Side-chain replacements in a minibinder against a Deferribacter DUF3783 protein

The starting design was a 64-residue, three-helix minibinder that lay against a DUF3783 domain-containing protein from Deferribacter. All structures and binding changes below are a model's predictions, not experimental observations.

Target sequence: MSGKKVLACGLDGEQKDLLMDLCSQKGFDYIFAYRNQDDLLIKDILNGAGNFEKGDIHSEVLIMFAGAEQNEIIDFIESYKKVDLPKPLFCMVTEHNLNWSLKELLDHLVKEREEVKRYMQNRNNNK

Starting binder: QSVRELIAEIFELLIKIAKKRGNPYRLTFVLRVISYLFYAVDDGEIDKEDLKEIIEELKEELNQ

Folding the sequences together gives this model.
């Protein structure tokens, strides 16, 4: 069975070490991706395509779950928040986003973050 | 019921709604909401009563 994986962007060397420790603790494999992989499809990156050590680090922090159950995702997020790591864009793999490029995924998630902020602000204001 | 349990219930409800409405792009949106809620509770912006209200709103939406 393919194991649980985390695809991560935007973390520096010290932060990557912290994520690797958390992934090991929770039984997740991990893959780090960089700006030079922006044009690669998520499915290909998850299969090891374009494993470059020289890419620039993204400005947005991504933590993307593949192969994890809902309770495993919740448990990971709860533990992640206790580690000295930046607030990330959390995402889970879907049948559709596997076929997006890394750049397309990140752009989509940034737009969703803004959408959620507006929704929650409007909900609070209408109380 | 704990914050974790309330958020887990919201997660399940959001997934059910996304599947019922046939919008696969909304599946990626689910974790935007979950992430927001986890951090908002830590920041004191929302509490357990707010989470319970969201659960009731989602149950109502699921039944529409």
């Amino acid at each position: 069975m393919s194991g649980k994986k985390v695809l991560a962007c935007g973390l520096d060397g010290e932060q990557k070490d912290l994520l690797m420790d958390l992934c090991s603790q929770k039984g997740f494999d991990y893959i780090f991706a960089y700006r030079n992989q922006d044009d690669l499809l998520i499915k290909d990156i998850l299969n090891g395509a374009g494993n470059f050590e020289k890419g620039d680090i993204h400005s947005e922090v991504l933590i993307m779950f593949a192969g994890a159950e809902q309770n495993e995702i919740i448990d990971f997020i709860e533990s992640y928040k206790k580690v000295d790591l930046p607030k990330p864009l959390f995402c889970m793999v879907t049948e559709h986003n596997l076929n997006w490029s890394l750049k397309e995924l990140l752009d989509h998630l940034v737009k969703e973050r803004e959408e959620v902020k507006r929704y929650m602000q409007n909900r609070n204001n209408n109380k | 019921q704990s914050v974790r349990e309330l958020i887990a219930e919201i997660f399940e409800l959001l997934i059910k709604i996304a599947k019922k409405r046939g919008n696969p792009y909304r599946l990626t949106f689910v974790l935007r909401v979950i992430s927001y809620l986890f951090y908002a509770v830590d920041d004191g912006e929302i509490d357990k009563e707010d989470l319970k209200e969201i659960i009731e709103e989602l149950k109502e939406e699921l039944n529409q």

Binder positions run up to 64, and every residue mentioned with a higher number is the target's. The binder's second helix made most of the contacts, lying across the target strand bearing Phe90, Cys91 and Met92 and touching the helices on either side. The first helix met the target around Ile74, and the third reached Arg123. Each mutant was made from, and compared with, the best design so far, called the incumbent.

1. Leu31Met altered a second-helix residue that sat in a hydrophobic patch formed by the target's Phe65, Ile73, Phe90, Cys91 and Met92. Predicted affinity hardly changed, and the starting design remained the incumbent. Methionine touched the same residues, suggesting that the patch accepted either flexible, nonpolar side chain.

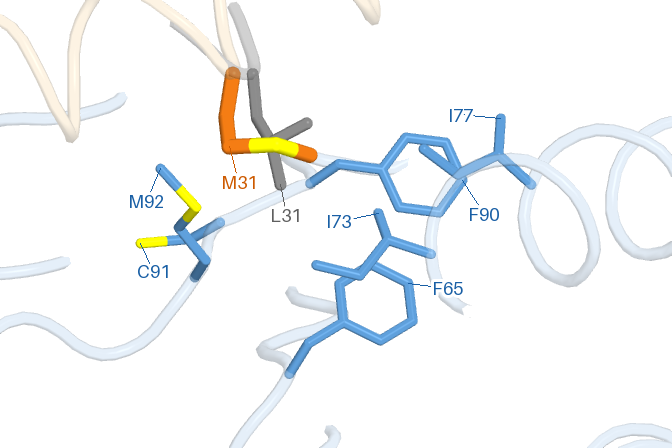
Leu31Met beside Phe65, Ile73, Phe90, Cys91 and Met92, with the old side chain gray, the new one orange and target residues blue. In every panel, a dashed line is a polar contact in that particular model; the discussion ignores those that don't recur across predictions.

2. Ser35Ile replaced a small second-helix residue that rested on the target's Phe90. The calculation strongly disfavored it, and no reliable bound arrangement emerged. A branched side chain may have been too bulky where the helix passed close to the ring.

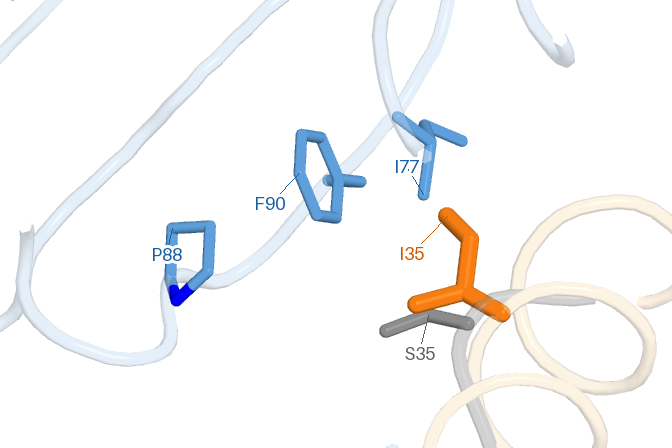
Ser35Ile with the target's Ile77, Pro88 and Phe90.

3. Arg4Lys/Ile54Met/Leu62Tyr changed the first and third helices. Arg4 had lain against Ile74 and formed salt bridges with the target's Asp75 and Glu78, Ile54 had touched Arg123, and Leu62 had no lasting contact. The mutant performed about as well as the incumbent in silico and was not kept. Lys4 preserved the positive charge and the salt bridges, Met54 lay against Met120, and Tyr62 stayed out of the interface.

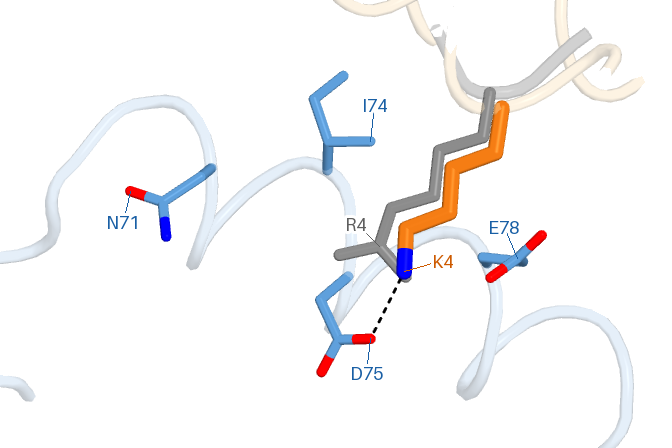
Arg4Lys with the target's Ile74, Asp75 and Glu78.

4. Ser35Leu again replaced the serine facing the target's Phe90. This mutant was predicted to bind far more weakly, and the model could not place it with confidence. Leucine branches farther from the backbone than isoleucine, so the shared difficulty was probably volume rather than branch position.

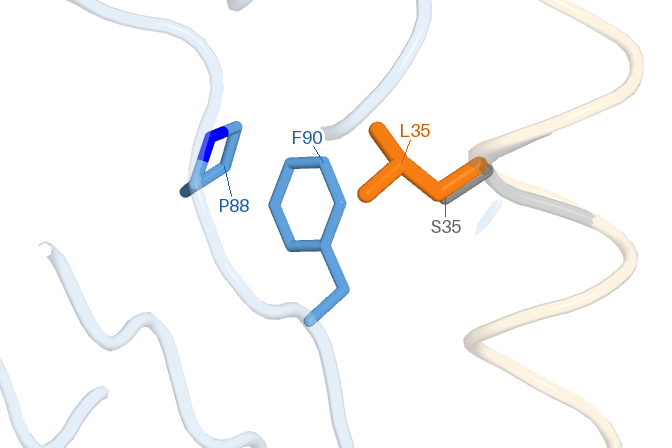
Ser35Leu with the target's Pro88 and Phe90.

5. Ser35Gly removed the side chain that had rested on Phe90. The replacement was expected to enhance affinity, and this mutant became the incumbent. Gly35 only grazed the ring. Elsewhere, the binder's Tyr25 gained a hydrogen bond to His108, and Thr28 bonded to Asn97 and touched Trp100, while Phe29 lost Glu115, Val116 and its backbone bond to Glu112. Glycine usually costs helix stability, but here the extra room may have let the helix seat better.

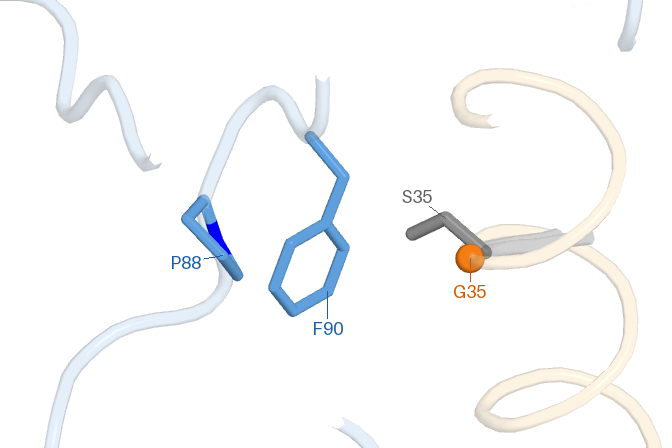
Ser35Gly with the target's Pro88 and Phe90.

6. Phe29Leu/Ile34Lys/Tyr36Lys altered the second helix. Phe29 had lain against the target's His108, Leu109 and Glu112, Ile34 had brushed Ile74 and Ile77, and Tyr36 had covered Val116 and Met120. The mutant underperformed badly in silico, with no dependable model of the complex. Losing aromatic surface and placing charges beside nonpolar residues were both plausible causes, but the replacements could not be judged separately.

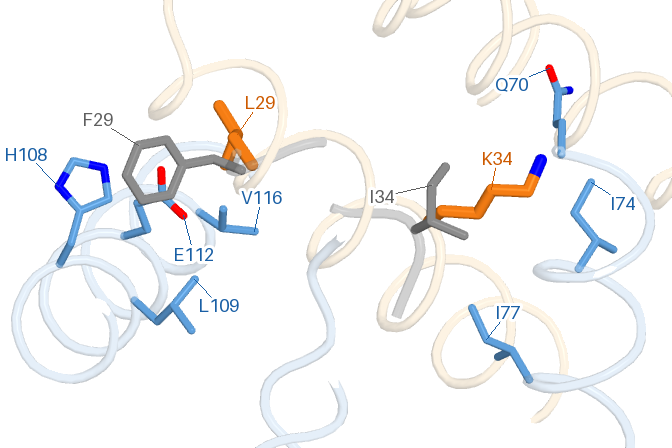
Phe29Leu and Ile34Lys with the target's Ile74, Ile77, His108, Leu109 and Glu112.

7. Ile54Met, now alone, changed a third-helix residue in light contact with the target's Met120 and Arg123. It was expected to reduce affinity and was set aside. Met54 lay against Tyr119, Met120 and Arg123, and the binder's Phe29 shifted from His108 toward Tyr119. However, the Tyr25 bond to His108 and the Thr28 contact with Trp100 disappeared, so local packing may have come at a cost elsewhere.

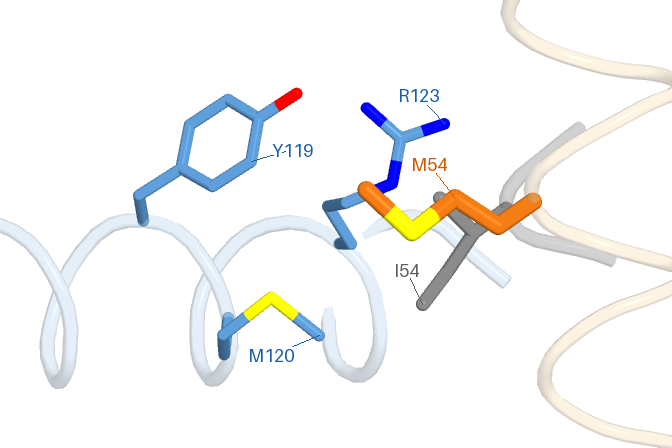
Ile54Met with the target's Tyr119, Met120 and Arg123.

8. Ile7Gly/Glu12Leu/Val33Ile changed first-helix residues that grazed the target's Ile74 and Gln70, respectively, and a second-helix valine resting on Val116. The calculation showed no real preference, so the incumbent stood. Gly7 had no persistent contact, Leu12 still skimmed Gln70, and Ile33 only brushed Val116. The binder's Ala8 and Arg32 gained backbone hydrogen bonds to Gln70 and Phe90, which may have offset small packing losses.

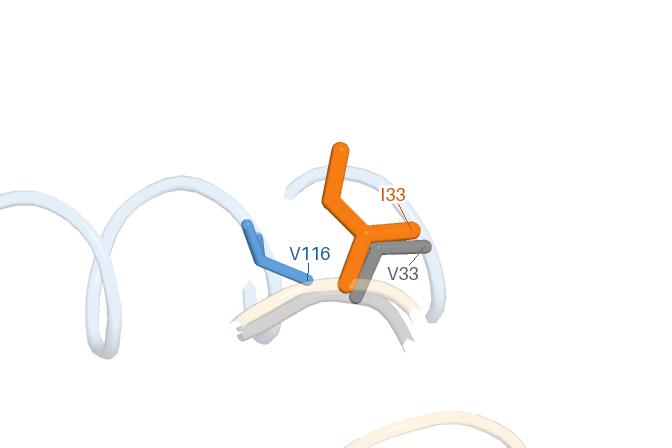
Val33Ile with the target's Val116.

9. Arg32Gln replaced a second-helix arginine that lay against the target's Leu89, Leu109 and Arg113, close to the latter's positive charge, and hydrogen-bonded to the Leu109 backbone. Expected affinity stayed about level, and the replacement was not adopted. Gln32 kept the backbone bond, added one to Glu112 and removed the like-charge pairing. Lost packing, including that of the binder's Thr28 on Trp100, perhaps balanced those gains.

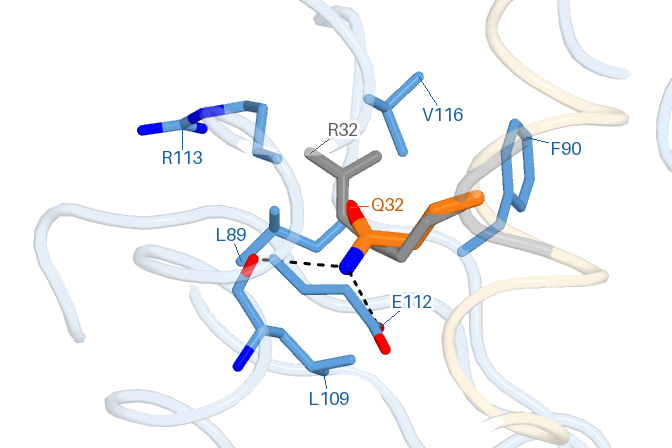
Arg32Gln with the target's Leu89, Leu109, Glu112 and Arg113.

10. Thr28Leu changed a residue near the start of the second helix that hydrogen-bonded to the target's Asn97 and touched Trp100. The mutant was predicted to bind more weakly and was dropped. Leu28 reached Cys91, Trp100 and Leu109 but had no hydroxyl to offer. Added hydrophobic contact apparently did not repay the lost polar interaction.

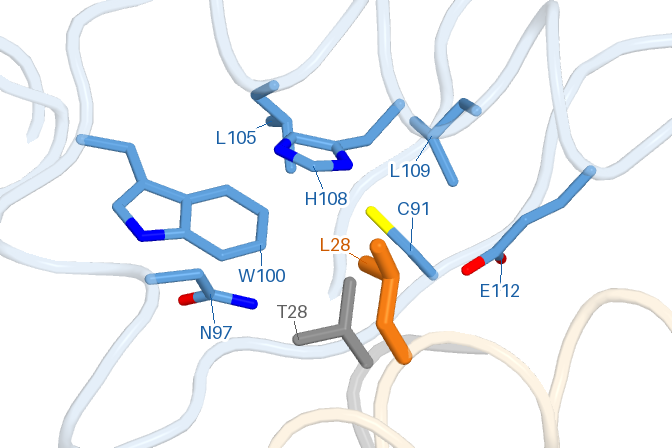
Thr28Leu with the target's Cys91, Asn97, Trp100 and Leu109.

11. Arg26Ser/Leu37Tyr/Tyr39His altered a loop arginine that skimmed the target's Glu112, a second-helix leucine that skimmed Met120, and a tyrosine lying against Lys81, Lys87 and Pro88. A large loss of affinity was predicted, and the binder found no convincing placement. Tyr39 had the most packing to lose, but crowding at position 37 or the loss of charge at 26 could also have contributed.

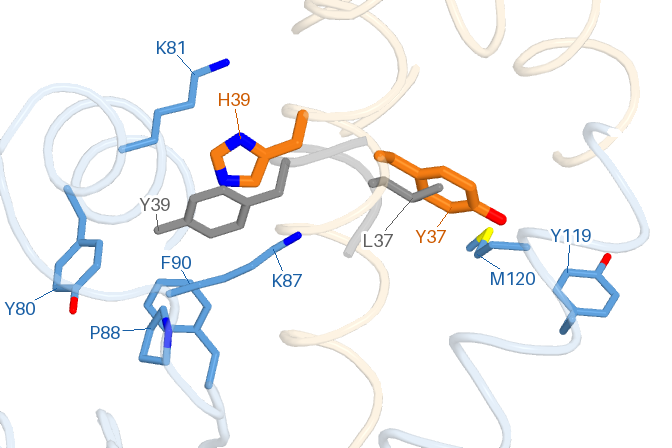
Tyr39His and Leu37Tyr with the target's Lys81, Lys87, Pro88 and Met120.

12. Ile15Leu/Tyr36Phe/Glu57Gln changed one residue in each helix. Ile15 had touched the target's Met92, Tyr36 had covered Val116 and Met120, and Glu57 had formed a salt bridge with Arg123. This combination was heavily disfavored by the calculation. Leu15 touched Gln70 instead, Phe36 kept the same partners, and Gln57 made only a neutral hydrogen bond while resting on Arg123. The binder's Tyr25 and Thr28 also lost hydrogen bonds. The missing salt bridge was one possible cause, though it was not isolated.

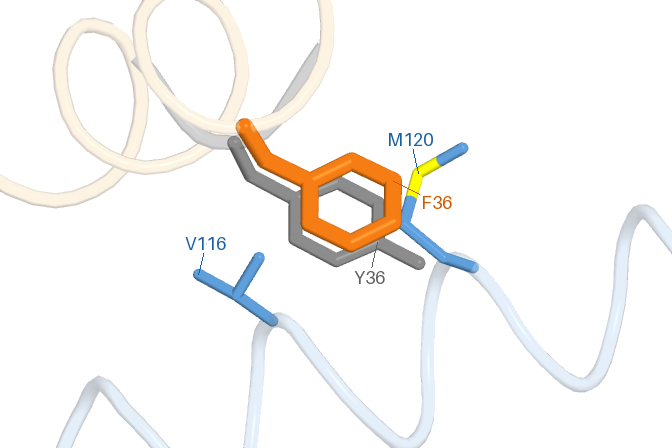
Tyr36Phe with the target's Val116 and Met120.

13. Ile15Val shortened the first-helix side chain resting on the target's Met92. The mutant was predicted to bind about as tightly as the incumbent, which was retained. Val15 made only glancing contact with Gln70 and Met92, implying that close packing here contributed little.

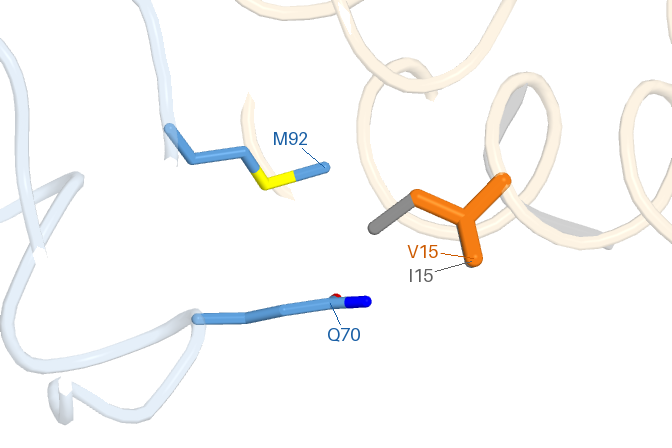
Ile15Val with the target's Gln70 and Met92.

14. Glu12Asp shortened a first-helix acid at the edge of the target's Gln70. It neither outperformed nor underperformed in silico and was not carried forward. Asp12 kept the charge and the marginal contact, as might be expected of a peripheral position.

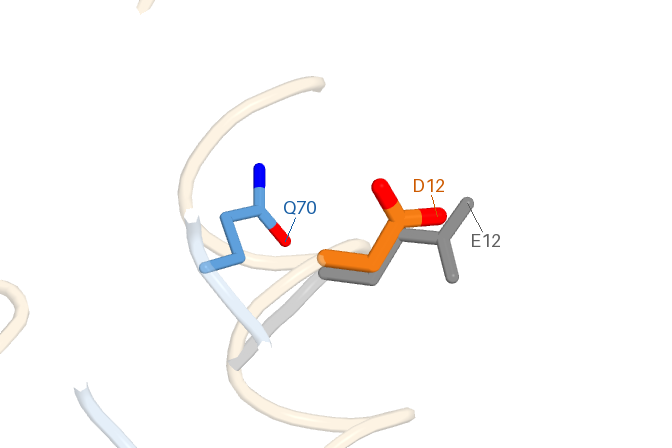
Glu12Asp with the target's Gln70.

15. Gly35Asp/Tyr36Phe/Leu37Arg replaced consecutive second-helix residues. Gly35 had grazed the target's Phe90, Tyr36 had covered Val116 and Met120, and Leu37 had brushed Met120. Affinity was expected to fall sharply. Asp35 pressed against Phe90, Phe36 kept its partners, and Arg37 skimmed Tyr119 and Met120. A carboxylate in that tight, nonpolar spot was a likely liability, although the other replacements may have shared the blame. Tyr36Phe had now appeared in two poorly performing mutants, but never alone.

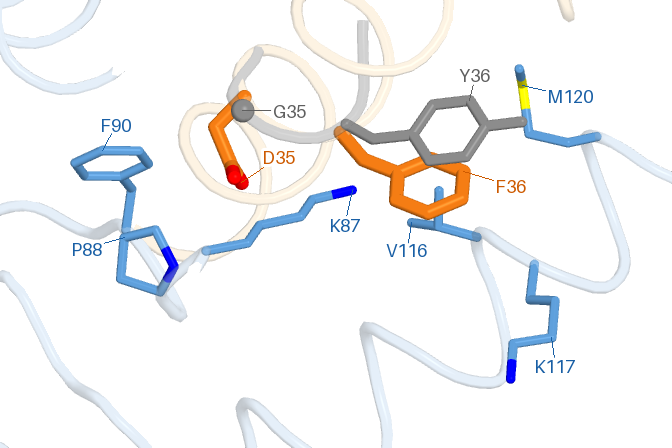
Tyr36Phe and Gly35Asp with the target's Pro88, Phe90, Val116 and Met120.

16. Tyr25Met/Leu31Tyr/Phe38Ser changed a loop tyrosine that touched the target's Trp100 and bonded to His108, the leucine in the hydrophobic patch, and a second-helix phenylalanine lying on Ile74, Ile77 and Lys81. The mutant fell far behind the incumbent in silico. Met25 kept Trp100 but lost the hydrogen bond, Tyr31 reached only Ile73 and Met92, and Ser38 gave up the isoleucines while hydrogen-bonding to Glu78 and Lys81. Together, the replacements probably sacrificed too much nonpolar packing.

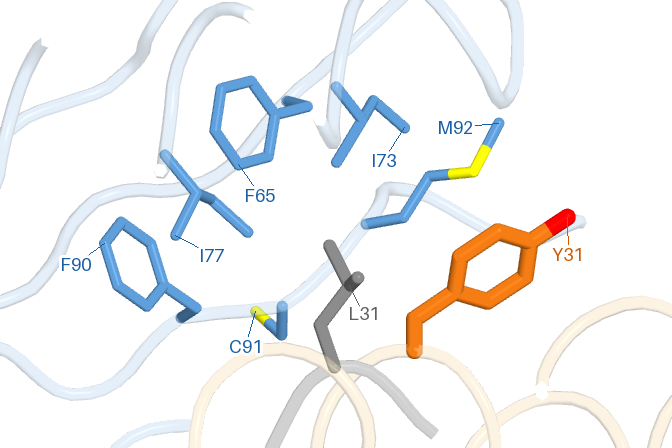
Leu31Tyr with the target's Phe65, Ile73, Phe90, Cys91 and Met92.

17. Leu31Met/Arg32Gln/Ile54Met combined earlier replacements. Leu31 had occupied the hydrophobic patch, Arg32 had bonded to the target's Leu109 backbone beside Arg113, and Ile54 had brushed Met120 and Arg123. The calculation favored this mutant, which became the incumbent. Met31 kept the patch except for Phe65, Gln32 bonded to the Leu109 backbone and Glu112, and Met54 rested on Met120 and Arg123. The binder's Tyr25 moved from Trp100 to Tyr119, and Arg26 paired with Glu115. None of these replacements had helped alone, so the gain may have depended on a joint adjustment of the fit.

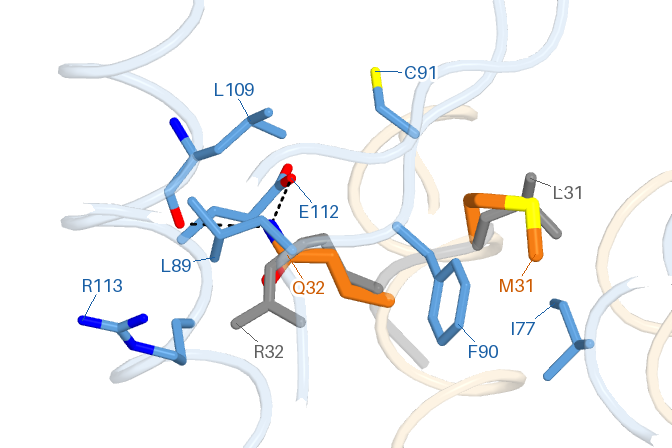
Leu31Met and Arg32Gln with the target's Phe90, Cys91, Leu109, Glu112 and Arg113.

18. Glu12Asp/Leu14Met/Asp47Thr changed first-helix residues that grazed the target's Gln70 and Tyr119, respectively, and a loop residue without stable target contact. Little change in affinity was predicted, leaving the incumbent in place. Met14 settled against Tyr119, Asp12 remained marginal and Thr47 stayed clear. The added packing was apparently too peripheral to matter.

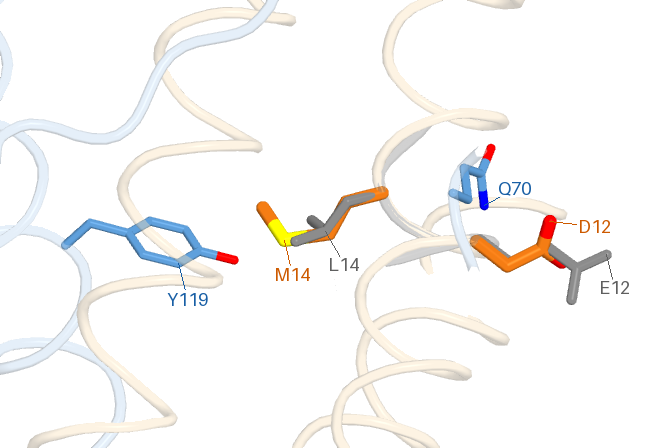
Leu14Met and Glu12Asp with the target's Tyr119 and Gln70.

The best design overall was mutant 17, carrying Leu31Met/Arg32Gln/Ser35Gly/Ile54Met. It was predicted to bind far more tightly than the starting design, and its interface was modelled with confidence.

Final binder: QSVRELIAEIFELLIKIAKKRGNPYRLTFVMQVIGYLFYAVDDGEIDKEDLKEMIEELKEELNQ

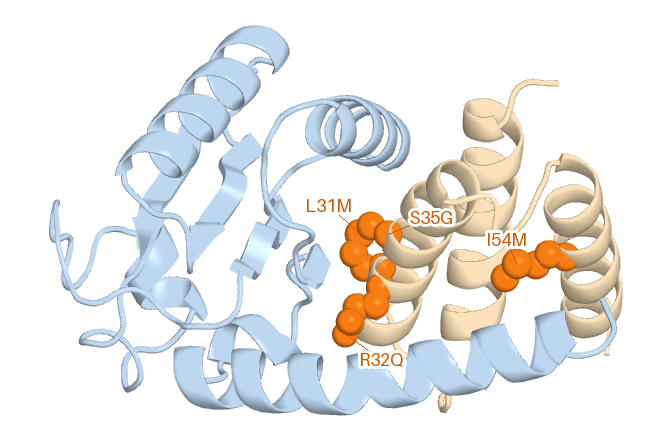
The final complex, with the target pale blue, the binder pale orange and side chains that differ from the start as orange spheres.

For this target, the predictions favored a second helix lying close to Phe90, with glycine at binder position 35 and a flexible, nonpolar side chain at 31. Polar groups suited the neighboring positions: in the final model, Thr28 hydrogen-bonded to the target's His108 and Glu112, and Gln32 to Glu112 and the Leu109 backbone. Methionine at 54 was favored only together with Met31 and Gln32.

Around this center, the favored designs kept aromatic residues at binder positions 11, 29, 36, 38 and 39, covering the target's surfaces near Ile74, Ile77, Pro88, Val116 and Met120. They also paired charges, with Arg4 against Asp75 and Glu78, Arg26 against Glu112 and Glu115, Asp42 against Lys81, and Glu57 against Arg123. These assignments were less certain, because those binder residues were changed only in combinations or not at all. Positions 12 and 15 tolerated shorter side chains.

The predictions argued most clearly against bulk at position 35 and against exchanging the hydroxyl-bearing Thr28 for leucine. More tentatively, they discouraged putting charges against the nonpolar patches or stripping away the aromatic side chains that covered them.